# Varying a helical minibinder against a Thermoproteaceae protein

The starting design is a 65-residue minibinder that lays two helices against its target, a polymerase nucleotidyl transferase domain-containing protein from Thermoproteaceae.

Target sequence: MDVLKWREGLRRRAYELARLVASSVSGTVFLVGSYARGDFAEDSDIDVLVVGRFSEPPHKRLLDLRTPPGVEVIALTLEEAFKAVERCYPIARDVALGVVLRDDLGIAERLISTAARCVSRSQ

Starting design: GENERFLASLTAIFNLYSALLLDNAEDRGGTPADRAEAMREIEGLRPVLVIRFEAHVRRVARRRQ

Folding the sequences together gives this model.
């Protein structure tokens, strides 16, 4: 019982931090990774996927994003996000299991449903 | 440990962006010039991720003092 309350508290803090990141950007934002799946540890990083209108290559996006400590951001363009889930890159599982925090682009449901075909629960 | 899990996460990010850059090069025609541009972007990504890993290691060390 106390362990369940402690884990719920960790999840709530992760969600609050992820929402803070979501409020600071424009686009479609997901909580992904272990906090989205529920298999997090106390020291797990909080993983956030931002799908947005980025004009620069990935290394410049990573330099320009300002994130709270303990939060890792993956920044993809719309084209990159759909390519990743259409071709079943490993991140497709994270998208399929992701929690939608913001959907300015109006694409969250379509991206998730496309990613869902890649999830190999049955193989 | 914690540093090993973080390194695995950064490696996954590196692999994601590398795959996207190479697929984009192939989608544009896959010429040697297209592939060379993709490789330059991939190599540019590496030092950014090394900086993030080093910052994480320092953060973990400070927390354990």
């Amino acid at each position: 019982m106390d362990v369940l309350k402690w884990r719920e508290g960790l999840r709530r803090r992760a969600y609050e931090l992820a929402r803070l990141v979501a409020s600071s950007v424009s686009g479609t934002v997901f909580l992904v990774g272990s906090y989205a799946r529920g298999d997090f540890a106390e020291d797990s990083d909080i993983d956030v996927l931002v799908v947005g209108r980025f004009s620069e290559p990935p290394h410049k996006r990573l330099l320009d994003l300002r994130t709270p400590p303990g939060v890792e951001v993956i920044a993809l363009t719309l084209e990159e996000a759909f390519k990743a889930v259409e071709r079943c890159y490993p991140i497709a599982r994270d998208v399929a299991l992701g929690v939608v925090l913001r959907d300015d682009l109006g694409i969250a449901e379509r991206l998730i449903s496309t990613a869902a075909r890649c999830v190999s629960r049955s193989q | 440990g914690e540093n090993e899990r973080f390194l695995a996460s950064l490696t996954a990010i590196f692999n994601l962006y590398s795959a996207l850059l190479l697929d984009n090069a192939e989608d544009r025609g896959g010429t040697p010039a297209d592939r060379a541009e993709a490789m330059r972007e991939i190599e540019g990504l590496r030092p950014v991720l090394v900086i993030r890993f080093e910052a994480h290691v320092r953060r973990v060390a400070r927390r354990r003092q």

The binder's first helix runs from the target's acidic loop residues D43 and D45, across strand residues E72 to L76, to a patch around K83, R87 and Y89. The second helix lies along target P57 to L63 and also reaches target E72. All structures and binding effects described here come from computation rather than measurement.

Each step mutates the running best, initially the starting design, and only improvements are carried forward.

## Step 1: E2R/Y17V

Binder E2 lies against the like-charged target D43. Binder Y17 rests on target P58 and L76 and hydrogen-bonds to the backbone of A75. Together, the mutations bring a large predicted regression from the running best.

The variant has no reliable modelled placement. Valine lacks both the reach and the hydroxyl of tyrosine, a plausible cause, although its effect cannot be separated from that of E2R.

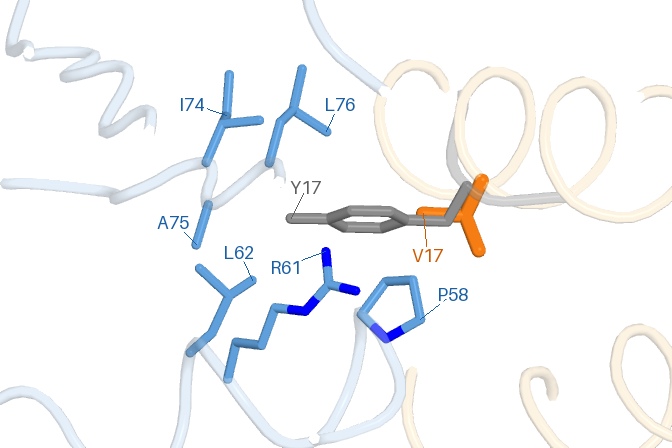
Y17V near target P58, A75 and L76, with the old side chain in gray, the new one in orange and target residues in blue. In every panel, a dashed line is a polar contact in that particular model; the text follows the consensus of the predictions, so the two can differ.

## Step 2: L20H

Binder L20, on the first helix, nestles among target E80, K83 and Y89. Swap in histidine and the design ends up a far weaker binder in the prediction.

No dependable binding arrangement emerges. Charged residues have nonpolar stems, and leucine probably fits against these and the tyrosine ring better than a flat, polar histidine can.

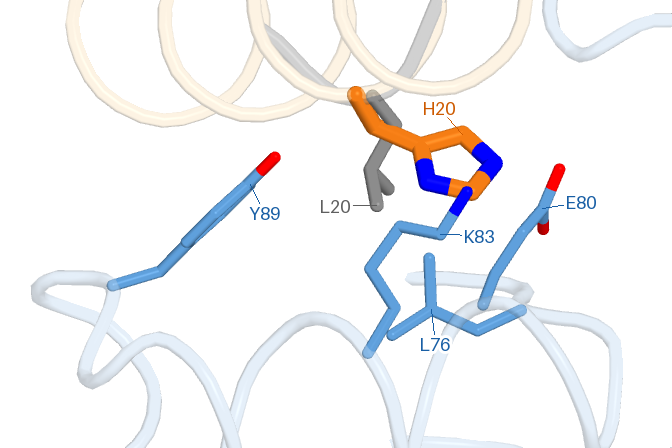
L20H, laid onto the earlier design's pose, with target L76, E80, K83 and Y89.

## Step 3: E2Y/L20P

Tyrosine replaces binder E2 beside target D43, and proline replaces binder L20 among target E80, K83 and Y89. The pair renders the binder far less potent in predicted binding.

Its position on the target becomes uncertain. Proline is the likelier culprit, since it removes leucine's bulk and interrupts a helix's backbone hydrogen bonds, but neither mutation is tested alone.

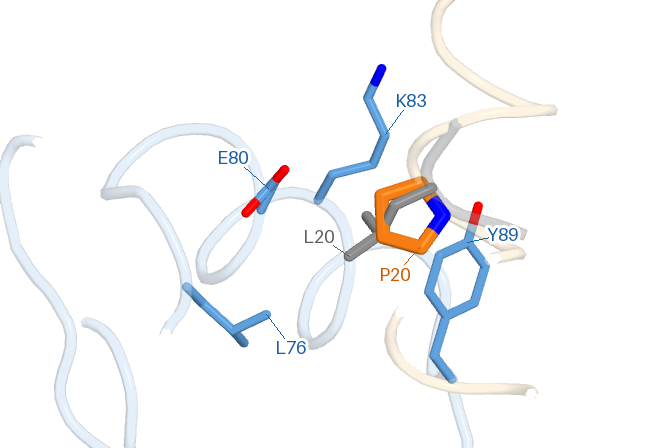
L20P with target L76, E80, K83 and Y89.

## Step 4: D23W

Binder D23, on the first helix, forms a salt bridge with target R87 and a hydrogen bond with Y89. Tryptophan here pushes predicted binding downward.

The new ring touches target K83, A84, R87 and Y89 but makes neither polar bond. Binder L16 loses target I91, binder Y17 loses target L76, and binder A19 loses its backbone hydrogen bond to target Y89. Binder D27 also comes near the like-charged target E79. The bulk seems to unsettle the surrounding helix.

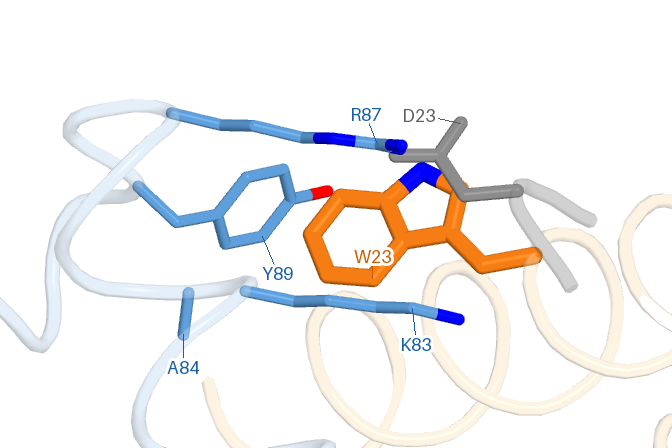
D23W with target K83, A84, R87 and Y89.

## Step 5: L16K

Binder L16, midway along the first helix, sits against target Y89 and I91. With lysine there, the prediction is a severe regression from the running best.

The modelled complex is too uncertain to read contacts from. The likely problem is that lysine brings a charge into a nonpolar patch, where shedding its water is costly.

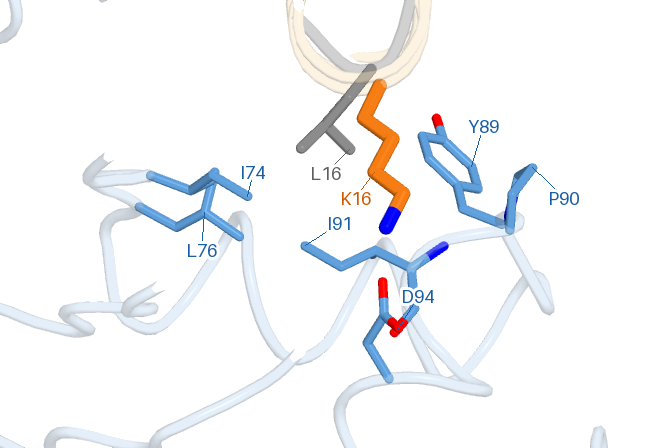
L16K, laid onto the earlier design's pose, with target I74, L76, Y89 and I91.

## Step 6: E41K

Binder E41, on the second helix, leans on target P57. Swap in lysine and the design is expected to bind about as well as the running best.

K41 only grazes target P57 and H59. Binder I13 and Y17 gain contact with target E72 and L62, respectively, while binder F6 loses target E72. Tolerance of a full charge reversal suggests that charge matters little here.

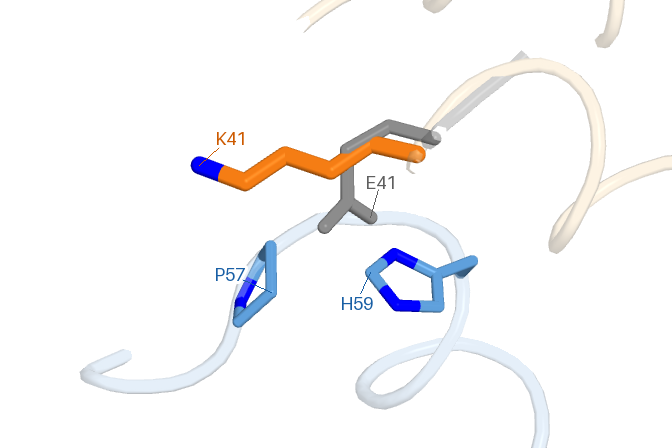
E41K with target P57 and H59.

## Step 7: I13T

Binder I13, on the first helix, meets I74 on a target strand. Threonine renders the binder neither noticeably more nor less potent in the prediction.

The smaller, more polar T13 scarcely reaches target I74, so this hydrophobic contact appears to contribute little.

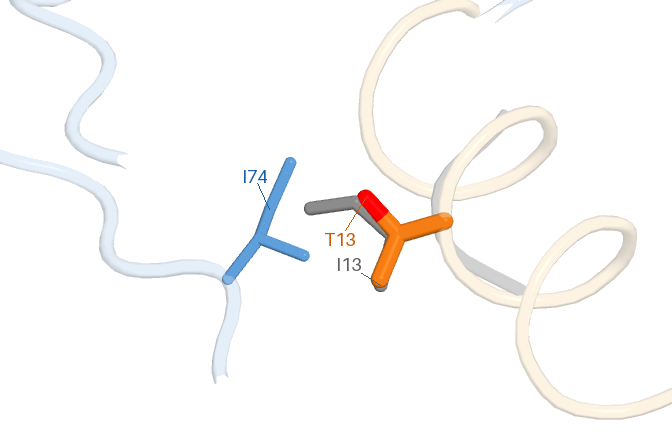
I13T with target I74.

## Step 8: Y17W

Binder Y17 spans target P58 and L76 while hydrogen-bonding to the A75 backbone. Changing it to tryptophan lowers predicted binding.

W17 touches target P58, R61, A75, L76 and E80, and binder V48 picks up target H59, but the hydrogen bond is gone. Broader contact apparently does not repay the loss of a well-placed polar bond.

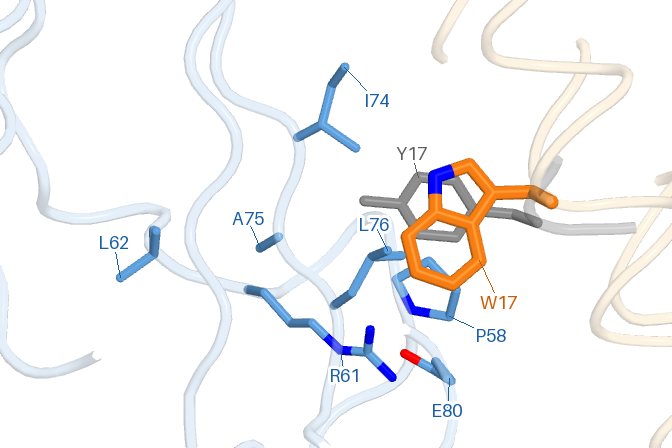
Y17W with target P58, R61, A75, L76 and E80.

## Step 9: L20W

Tryptophan takes the place of binder L20 among target E80, K83 and Y89. The computed result is a large regression from the running best.

The variant finds no convincing seat on the target. Tryptophan is largely hydrophobic, so the site probably selects for size and shape as well as nonpolar character.

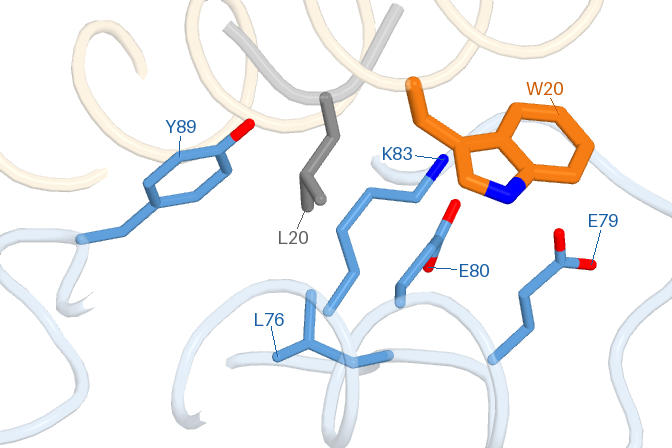
L20W with target L76, E80, K83 and Y89.

## Step 10: E2L/L20I

Binder E2 neighbors target D43, and binder L20 touches target E80, K83 and Y89. Swap in leucine and isoleucine, respectively, and the design ends up a weaker predicted binder.

L2 still touches target D43, now without repulsion, but I20 retains only target E80. Isoleucine branches closer to the backbone than leucine, which may explain the lost contacts, though E2L could share responsibility for the decline.

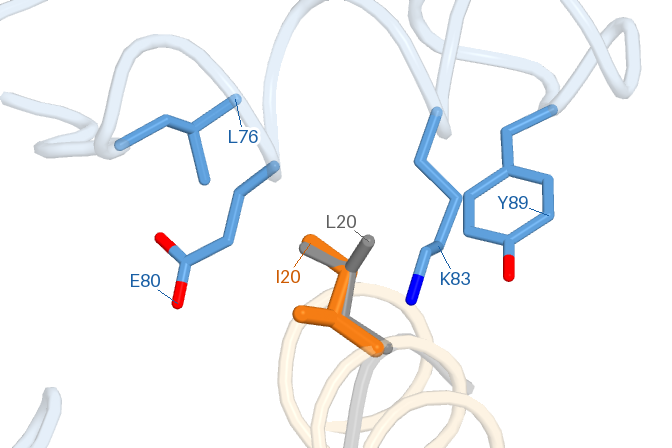
L20I with target L76, E80, K83 and Y89.

## Step 11: F6K

Binder F6, early in the first helix, lies against target D45 and E72. Lysine renders the binder more potent in predicted binding, and F6K is carried forward.

K6 forms salt bridges with both acids. An aromatic ring offers carboxylates little, whereas a flexible, positive side chain can pair with both, which probably accounts for the gain.

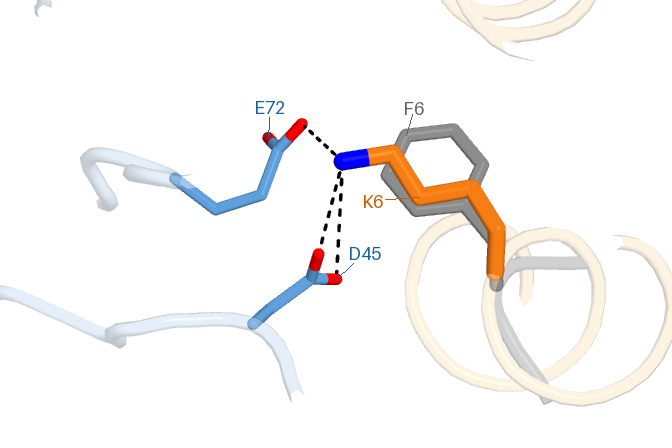
F6K with target D45 and E72.

## Step 12: E2D

In the running best, binder E2 still sits against target D43. Shortening it to aspartate leaves predicted binding essentially where it was.

D2 keeps both the contact and the like-charge pairing, so the local chemistry hardly changes.

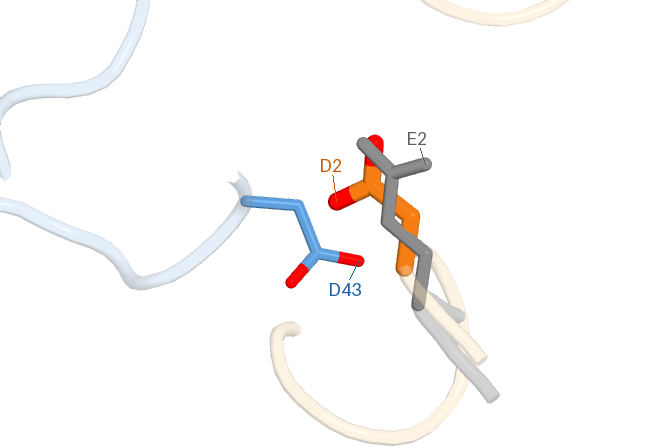
E2D with target D43.

## Step 13: R52K

Binder R52, on the second helix, forms a salt bridge with target E72. Lysine gives a predicted improvement on the running best, so R52K joins F6K.

K52 keeps the bridge, while binder L45 gains contact with target P58 and binder V48 with target L62. Since the charge is unchanged, the benefit may come from a slimmer side chain letting the second helix settle more snugly.

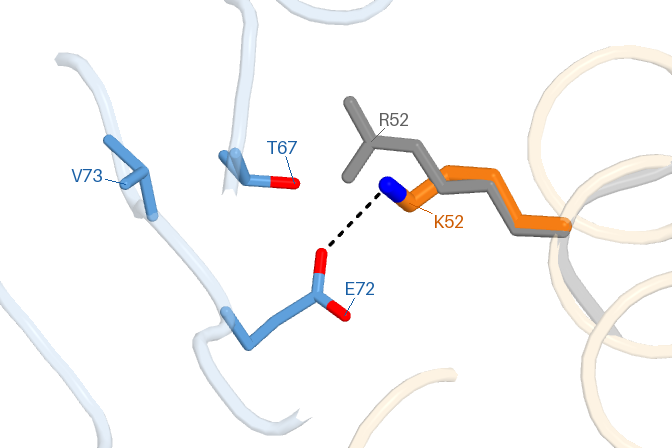
R52K with target T67, E72 and V73.

## Step 14: G1N

Binder G1, in the loop at the chain's start, has no lasting contact with the target. Swap in asparagine and the modelled design binds much like the running best.

N1 merely brushes target D43, probably too lightly to matter.

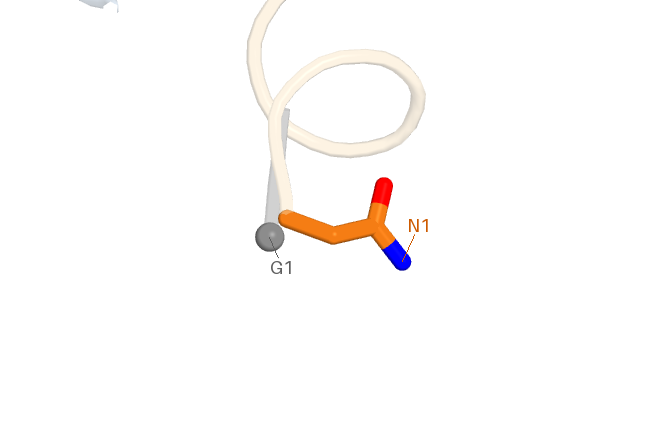
G1N, with no target residue close enough to be drawn.

## Step 15: L16M/L45W

Binder L16 touches target Y89 and I91, while binder L45, on the second helix, touches target P58 and H59. The two mutations render the binder far less potent in the prediction.

M16 keeps only target I91, and W45 only target H59. Binder I13 loses target E72, binder V48 loses target L62, and the backbone hydrogen bond from binder A19 to target Y89 disappears. Both helices seem to fit less well, but the blame cannot be assigned to either mutation.

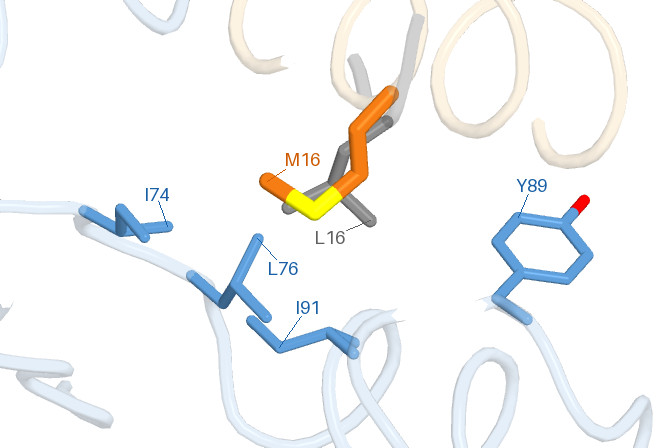
L16M with target I74, L76, Y89 and I91.

## Step 16: N24R/E41D

Binder N24, on the first helix, hydrogen-bonds to target K83, and binder E41 now only skims target P57. The pair pushes predicted binding upward, and both mutations are kept.

R24 makes no persistent contact, while D41 rests on target P57. Binder L20 gains target A84, and binder D23 gains target K83. However, binder A19 loses its hydrogen bond to target Y89, binder D27 its salt bridge to target R87, and binder L45 its contact with target P58. These mixed changes do not explain the gain or show which mutation supplies it.

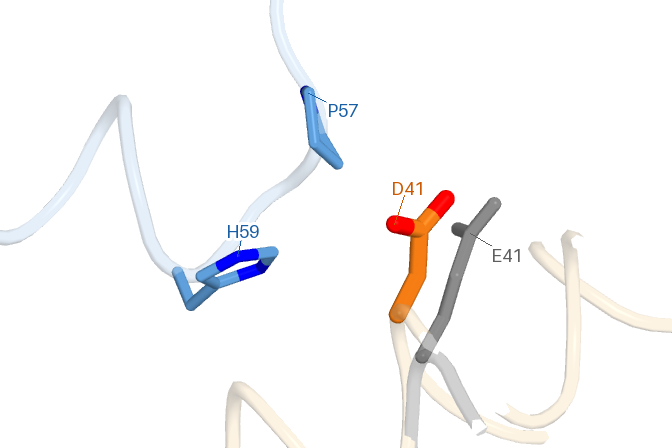
E41D with target P57 and H59.

## The resulting design: F6K/N24R/E41D/R52K

The best design overall is predicted to bind far better than the start, and its interface is modelled with confidence.

Final design: GENERKLASLTAIFNLYSALLLDRAEDRGGTPADRAEAMRDIEGLRPVLVIKFEAHVRRVARRRQ

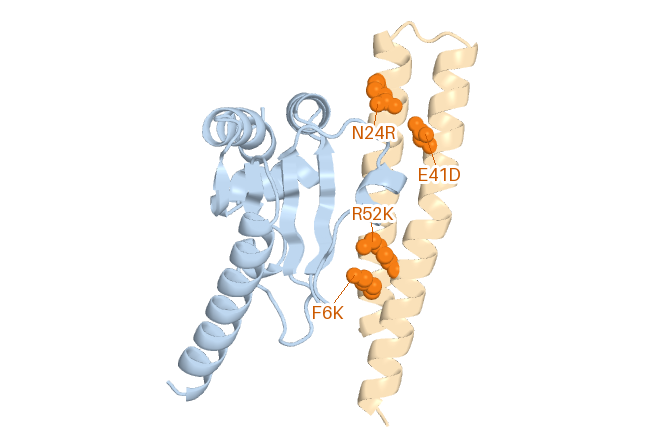
The whole final complex, with the target in pale blue, the binder in pale orange and the side chains that differ from the start as orange spheres.

## What this target wants from a binder

The predictions favor a closely fitted core on the binder's first helix. Leucine suits position 16, against target Y89 and I91, and position 20, among target E80, K83 and Y89. Tyrosine at 17 combines packing with a hydrogen bond to the target's A75 backbone, and aspartate at 23 complements target R87 and Y89.

Near target D45 and E72, the predictions favor lysine: over phenylalanine at binder position 6 and over arginine at 52. Binder L45 and V48 supply the second helix's nonpolar contact with target H59, L62 and L63. Binder R24 and D41 are supported only as a pair, and positions 1, 2, 13 and 41 tolerate the single mutations tried.

The predictions argue against a positive charge at binder position 16, histidine at 20, and tryptophan at 17, 20 or 23. Proline or isoleucine at 20, valine at 17, methionine at 16 and tryptophan at 45 are also suspect, though each appears only alongside another mutation. On this surface, matching shape and charge is expected to do more for binding than adding bulk.